# Side-chain swaps in a minibinder against cysteine dioxygenase

The target was cysteine dioxygenase from Alphaproteobacteria.

Target sequence: MTYSLDAFAKDLKQVLTQGQSPVQLEESRKLVEKALKDPEFVEANLGETAEGERKIVYEDPDLGFCILTHVYKGAKTGNPHDHGPSWAIYGQAFGETKMTEYDIVEPPQGDKPGKVKERESYKMVPGDARVYQVGDVHCPERQSETRLIRIEGMNMIGVKRTPLVPA

Starting minibinder: EEEFLRRLAGGDPALTAKARDARDRFLDFIAANPGMDPDDFYDVANDLIFDVFPPGSAAFRDLFNFLFDRYNRR

The two are predicted to dock like this:
């Protein structure tokens, strides 16, 4: 049996309807790992015909969580960010991403962005999945082609991320 | 696509002009920043449209998706 996007979304929904605490997010991370271990899932959603550097492929009508695909055909590096009021789960499907996590050393105040300082870096390789809780600041660096699946706790259209700059 | 922007704005010429300005500024930003992460472009698109349509409105979402479709196909 192929692990379909719909089956993956249903499994995520079953976990997340119980809550969205670190326990459920860890269980959801394991579901992302399961999906990434299925070569048919990866080919169908992130294979040769997949395109778009950020594409919502599922939005849950009841809980609001989104499944996204990202296809970066070349180098792409972000800035330190969180997902605003949302958590996220990143699942590496192809290529490698250097991920850096940050501590907030000055919270945002009024018009002043918060300030962040590097805490640690690690590499995400195909099959790896990581949870970023609400407020967790991270920055991906991609030196060449990468493909990943992402789960976000809500649709980020019209949602502001936390204003942050490096210290 | 001018008609698309006019329909989003409910036919209001001033609001249509604001929507057109947001589109033009986003497209200029894409051209000027080819290596930037799509999540950062999400922030840019959101900020530009906040001045035009209420967040959560269908018009906001439709304009956002139009802009980001252009980003994804560049």
């Amino acid at each position: 049996m192929t692990y379909s996007l719909d089956a993956f979304a249903k499994d995520l929904k079953q976990v997340l309807t119980q809550g969205q605490s670190p326990v459920q997010l860890e269980e959801s991370r394991k579901l992302v790992e399961k999906a990434l271990k299925d070569p048919e899932f990866v080919e169908a959603n992130l294979g040769e015909t997949a395109e778009g550097e950020r594409k919502i492929v599922y939005e849950d009508p009841d809980l609001g969580f989104c499944i996204l695909t990202h296809v970066y055909k070349g180098a792409k590096t972000g800035n330190p960010h969180d997902h605003g009021p949302s958590w996220a789960i990143y699942g590496q499907a192809f290529g490698e991403t250097k991920m850096t996590e940050y501590d907030i050393v000055e919270p945002p105040q009024g018009d002043k962005p918060g300030k962040v300082k590097e805490r640690e870096s690690y590499k995400m390789v195909p099959g790896d999945a990581r949870v970023y809780q609400v407020g967790d600041v991270h920055c991906p660096e991609r030196q060449s082609e990468t493909r990943l699946i992402r789960i976000e706790g809500m649709n980020m259209i019209g949602v502001k991320r936390t204003p942050l700059v490096p210290a | 696509e001018e008609e698309f922007l006019r329909r989003l704005a409910g036919g209001d010429p001033a609001l249509t002009a604001k929507a057109r300005d947001a589109r033009d500024r986003f497209l200029d930003f894409i051209a000027a920043n080819p290596g930037m992460d799509p999540d950062d472009f999400y922030d840019v698109a959101n900020d530009l449209i906040f001045d035009v349509f209420p967040p959560g409105s269908a018009a906001f979402r439709d304009l956002f998706n139009f802009l980001f479709d252009r980003y994804n196909r560049r």

All structures and binding effects described here were predicted by computation, and none was measured experimentally.

## Design 1: M36->S/P55->V

Both swaps fell in binder loops, where M36 hydrogen-bonded through its backbone to target K76 and P55 grazed target G158. Upon these swaps, the complex was predicted to form less readily, so the starting binder remained the parent, the basis for further swaps. S36 and V55 kept the same contacts, leaving the decline unexplained.

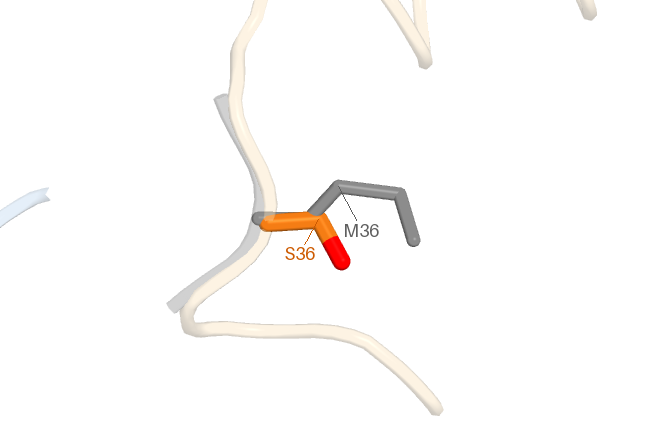
M36->S, with the old side chain gray, the new one orange, and no target residue (blue in other close-ups) near enough to draw. Each close-up shows one of several predicted models, with close polar atoms joined by dashes; only those that persist from model to model count as bonds in the text.

## Design 2: G35->S/D39->N/F64->V

Binder G35 brushed target K76 and T77, D39 in helix 3 formed salt bridges with target R54 and R150, and F64 in helix 4 lay against target I157. As a result of the swaps, much predicted affinity was lost. S35 gained a backbone bond to T77 and V64 still reached I157, but N39 offered the arginines only neutral hydrogen bonds. Losing that charge was a plausible cause, though the smaller valine may have contributed.

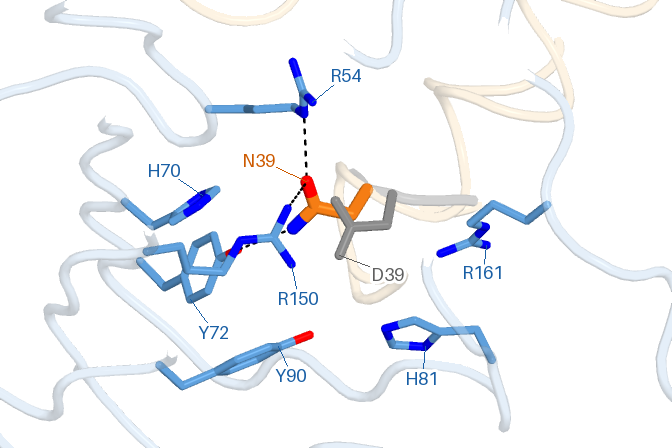
D39->N, with target residues including R54, R150 and R161.

## Design 3: D43->Q/N72->Q

Binder D43, in helix 3, paired with target R161. Binder N72, in helix 4, rested on target G52 and hydrogen-bonded to the backbone of E53 and R54. The modelled interaction was essentially unaffected, and the parent stayed. Q43 still leaned on R161 without a salt bridge, while Q72 only skimmed its partners. Apparently neither the bridge nor those hydrogen bonds were indispensable in this binder.

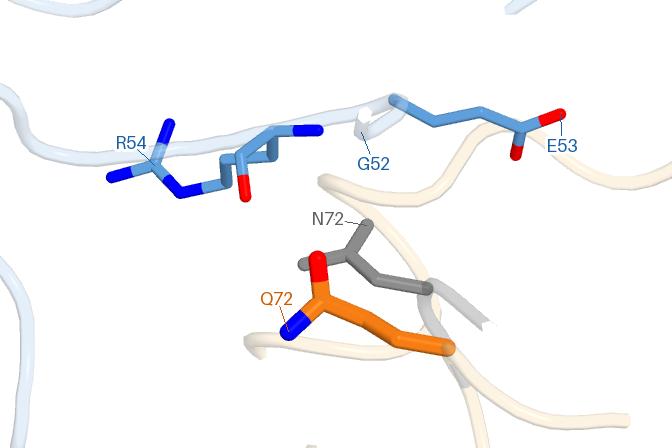
N72->Q beside target G52, E53 and R54.

## Design 4: P38->E/F60->M/N72->H

Binder P38, early in helix 3, nestled against target E53, R54, Y72 and K76. F60, in helix 4, covered target I157 and G158, and N72 held the target's E53–R54 backbone. Edited this way, the binder was expected to bind far less strongly. E38 engaged only E53, M60 let go of I157, and H72 had no stable partner. Binder D39 also lost its bridge to R54. With damage so widespread, no single swap could be blamed.

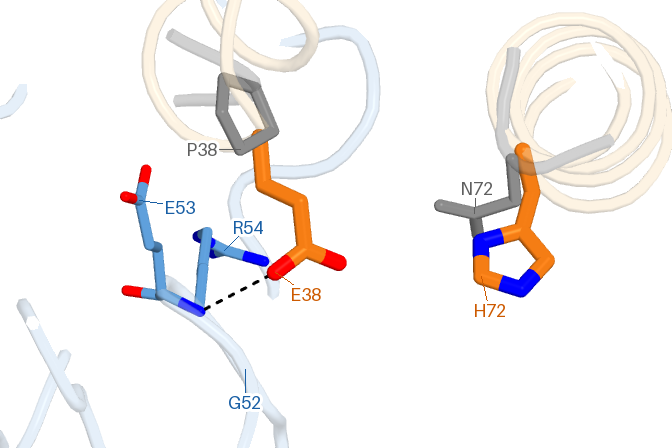
P38->E and N72->H near target G52, E53 and R54, with the old binder laid onto the new pose.

## Design 5: D40->P

In helix 3, binder D40 touched and hydrogen-bonded to target N79 and formed a salt bridge with R161. Carrying proline there, the modelled complex appeared less stable than the parent. P40 scarcely reached N79, although binder D39 took over the pairing with R161. Proline probably covered this surface poorly, and its rigid backbone may have suited the position badly.

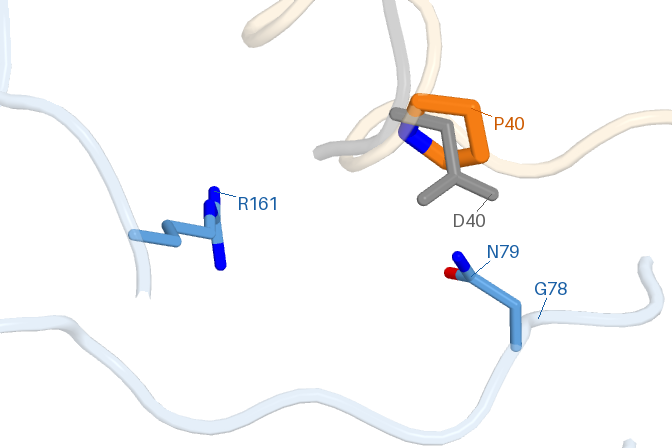
D40->P with target G78, N79 and R161.

## Design 6: G35->K/P38->S/F66->M

Binder G35 lightly touched target K76 and T77, P38 sat against target E53, R54, Y72 and K76, and F66 had no lasting target contact. Upon these swaps, the complex was predicted to form more readily, and this design became the parent. K35 made a backbone-to-backbone bond with T77. S38 kept most of proline's packing and added hydrogen bonds to Y72 and the E53 backbone. A small hydroxyl plausibly suited this polar niche, but its contribution was not isolated.

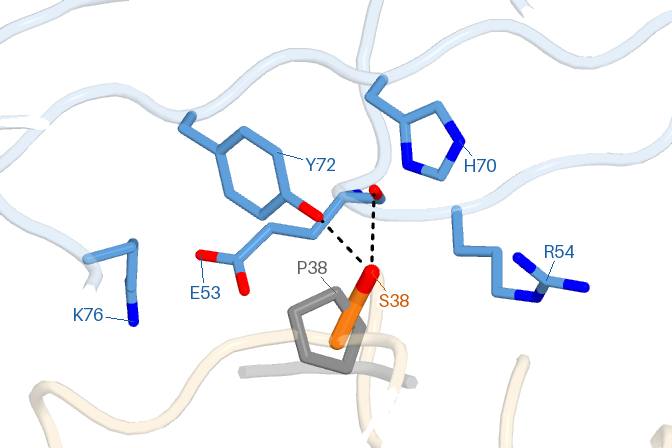
P38->S among target E53, R54, H70, Y72 and K76.

## Design 7: D40->I

Binder D40 still hydrogen-bonded to target N79 and paired with R161. As a result of the swap, predicted affinity was gained, giving a new parent. I40 lay across target G78 and N79, and binder D37 settled against target Y72 and T77. Both isoleucine and proline gave up aspartate's polar contacts, but only isoleucine packed well, suggesting that covering this loop mattered more than charge.

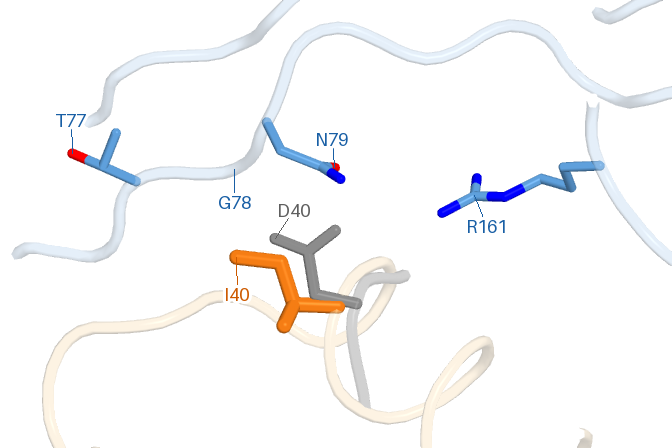
D40->I with target T77, G78, N79 and R161.

## Design 8: F4->L/F64->Y

Binder F4, in helix 1, made no steady contact with the target, while F64 rested on target I157. The computed interaction benefited, and both swaps were carried forward. L4 stayed out of the interface, and Y64 kept an aromatic ring on I157. Binder P34 regained a backbone bond to target K76, and S38 its packing against R54. The contacts did not reveal which swap helped.

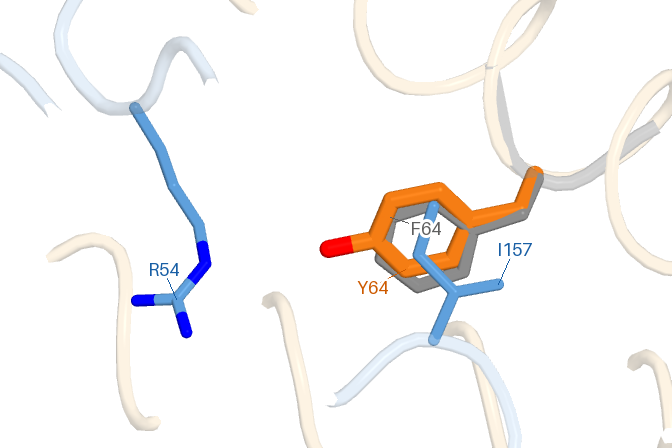
F64->Y near target R54 and I157.

## Design 9: D37->V/D43->A

Binder D37, in the loop before helix 3, touched target Y72, T77 and G78, bonded to the T77 backbone and paired with R142. D43 paired with target R161. With these swaps, the binder was expected to bind less strongly. It adopted a different pose, with V37 against target I104 and P107 and A43 out of contact. Since design 3 had tolerated a neutral residue at 43, losing D37 seemed the likelier cause.

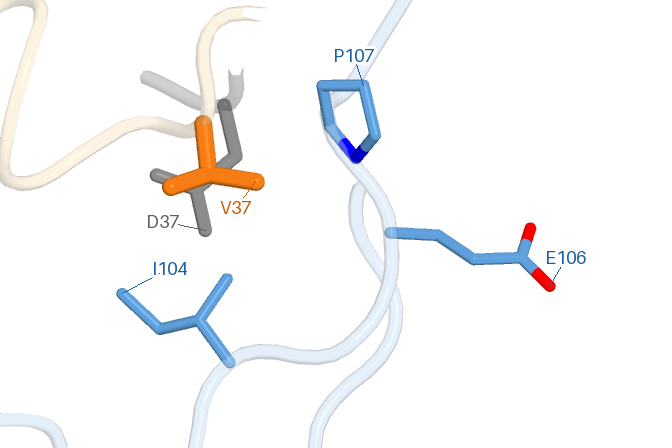
D37->V with target I104, E106 and P107, with the old binder laid onto the new pose.

## Design 10: F60->M/Y64->V

The rings of binder F60 and Y64 both lay on target I157, with F60 also covering G158. Carrying the two swaps, the modelled complex appeared much less stable than the parent. M60 retained only G158, while V64 still touched I157. Binder Y42 picked up contacts with I157, but these probably could not replace two broad aromatic faces.

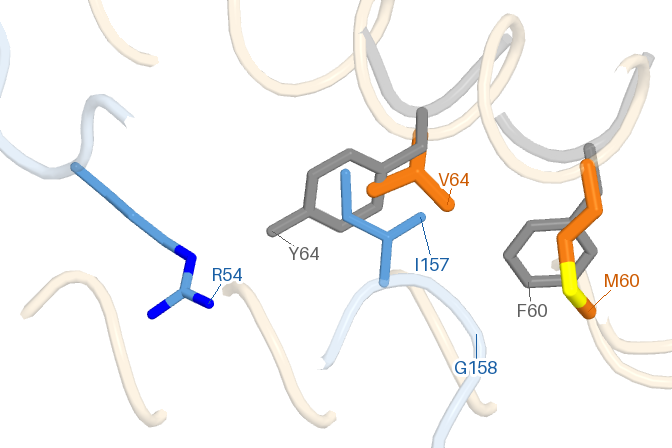
F60->M and Y64->V near target R54, I157 and G158.

## Design 11: S38->H

Binder S38 fitted against target E53, R54 and Y72, hydrogen-bonding to H70, Y72 and the E53 backbone. Upon this swap, the complex was predicted to form far less readily. H38 made its own hydrogen bonds to target R54, Y72 and R150, but binder D39 lost its bridge to R54 and I40 left G78. Like glutamate earlier, histidine seemed too large to fit without disturbing its neighbors.

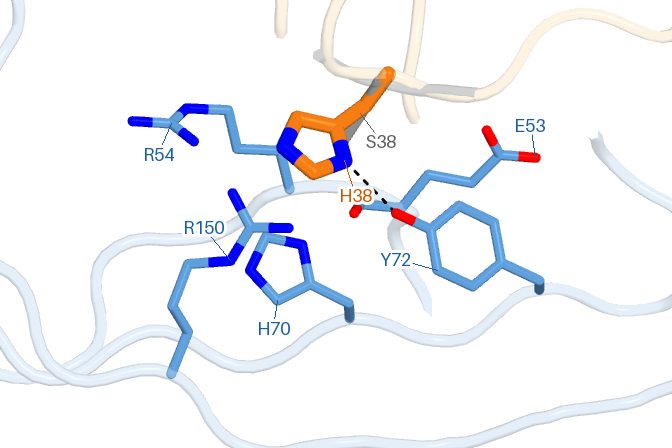
S38->H among target E53, R54, H70, Y72 and R150.

## Design 12: N72->W

Binder N72 lay on target G52 and bonded to the backbone of E53 and R54. As a result of the swap, a great deal of predicted affinity was lost. W72 spread over target E51, G52 and E53 without those bonds, and binder S38 lost its hydrogen bond to target H70. Since glutamine had also dropped the bonds and been tolerated, the bulky ring was the more likely problem.

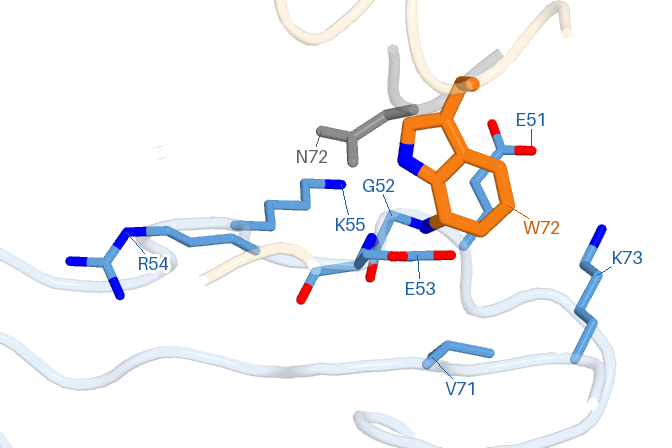
N72->W with target residues including E51, G52, E53 and R54.

## Design 13: K35->E/N46->V/F60->M

Binder K35 bonded through its backbone to target T77. N46, in helix 3, hydrogen-bonded to the backbone of target G158 and V159, and F60 covered I157 and G158. The modelled interaction suffered badly. E35 kept its bond, but V46 could only pack against G158 and K160, and M60 hardly reached G158. Losing both polar and nonpolar holds on one target loop probably explained the drop.

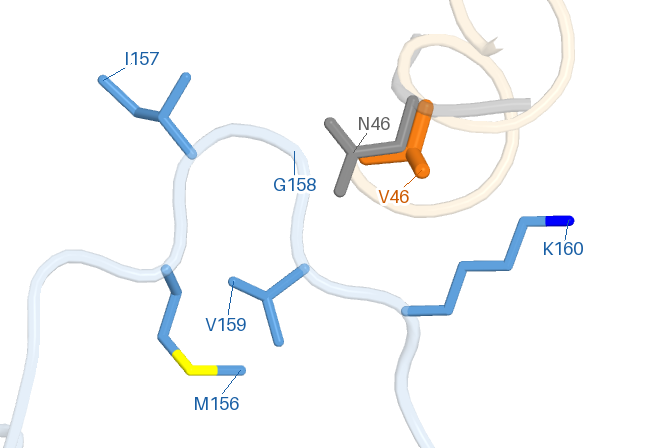
N46->V beside target M156, I157, G158, V159 and K160.

## Design 14: N72->D

The amide of binder N72 hydrogen-bonded to the backbone of target E53 and R54. With aspartate in its place, the binder was expected to bind less strongly. D72 kept the E53 backbone bond but brought a negative charge close to that glutamate, and binder R74 lost its salt bridge to E53. Because the side chain hardly changed size, repulsion was the natural explanation.

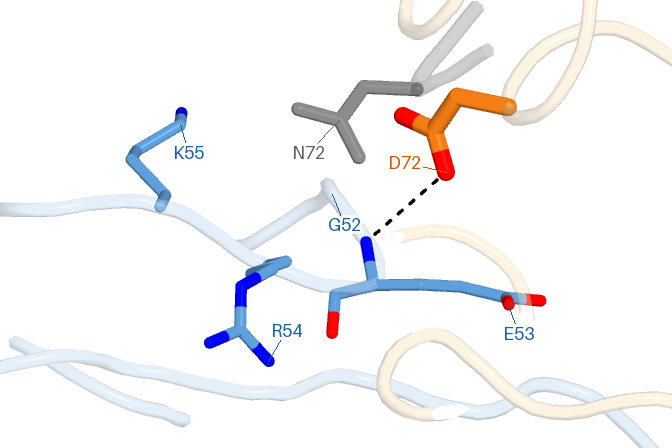
N72->D beside target G52, E53, R54 and K55.

## Design 15: K35->D/Y64->F/N72->R

Binder K35 bonded to the target's T77 backbone, Y64 rested on target I157, and N72 held the target's E53–R54 backbone. Carrying these swaps, the computed complex appeared far less stable than the parent. D35 and F64 preserved their contacts, but R72 found no steady partner, even in the acidic E53. Arginine was thus a suspect, although the other swaps could not be cleared.

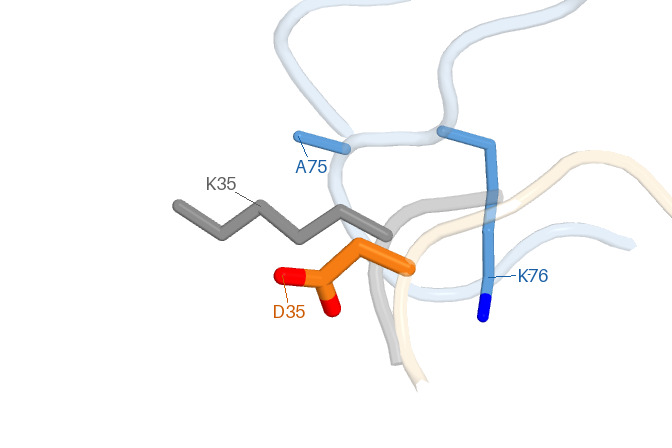
K35->D near target A75 and K76.

## Design 16: F60->W/Y71->F

In helix 4, binder F60 covered target I157 and G158, while Y71 touched and hydrogen-bonded to target E53. Upon these swaps, the complex was predicted to form much less readily. W60 kept both partners, but binder N46 lost its bond to the G158 backbone, perhaps because of the larger ring. F71 still touched E53 but lacked the hydroxyl to bond with it. Either change could have been responsible.

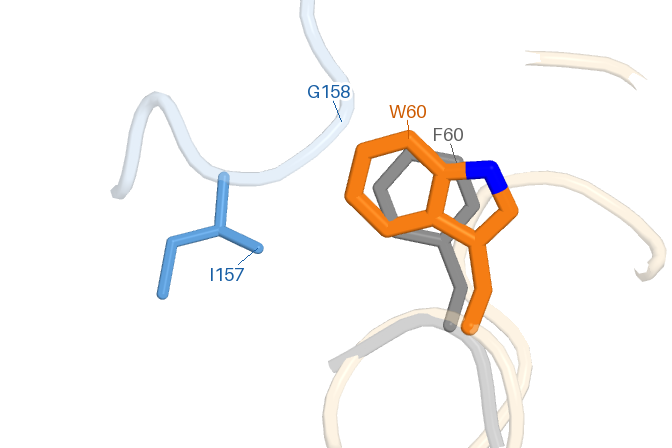
F60->W against target I157 and G158.

## What the predictions favor against this target

The best binder was design 8, carrying F4->L/G35->K/P38->S/D40->I/F64->Y/F66->M, with a confidently modelled interface and predicted binding far better than the start.

Final minibinder: EEELLRRLAGGDPALTAKARDARDRFLDFIAANPKMDSDIFYDVANDLIFDVFPPGSAAFRDLYNMLFDRYNRR

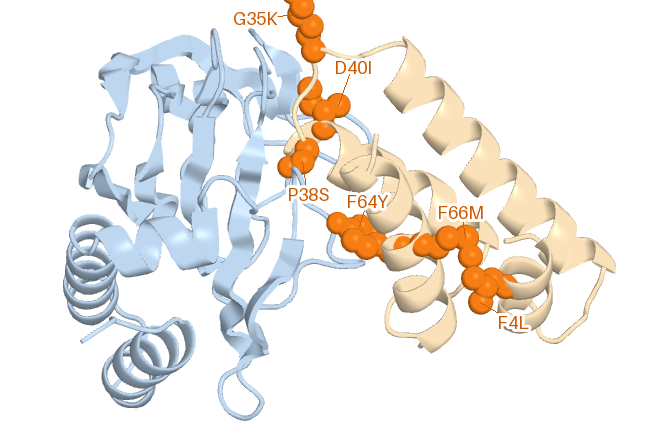
The whole final complex, with the target pale blue, the binder pale orange and side chains that differ from the start as orange spheres.

Around binder positions 37–40, the predictions favored acids facing the target's arginines: D37 for R142, and D39 for R54, R150 and R161. Position 38 suited a small residue such as serine beside target H70 and Y72. Isoleucine at 40, covering target G78 and N79, was the only gain traced to a single swap.

The target's I157–V159 loop appeared to want an amide at binder 46 for its backbone, with phenylalanine at 60 and an aromatic ring at 64 over I157. Near target E53, the models favored binder Y71 and a neutral amide at 72.

The clearest things to avoid were histidine at binder 38, proline at 40, and tryptophan or aspartate at 72. Removing the acids at 37 or 39, or replacing N46, F60 or Y71, also accompanied weaker predicted binding, though only in combination with other swaps.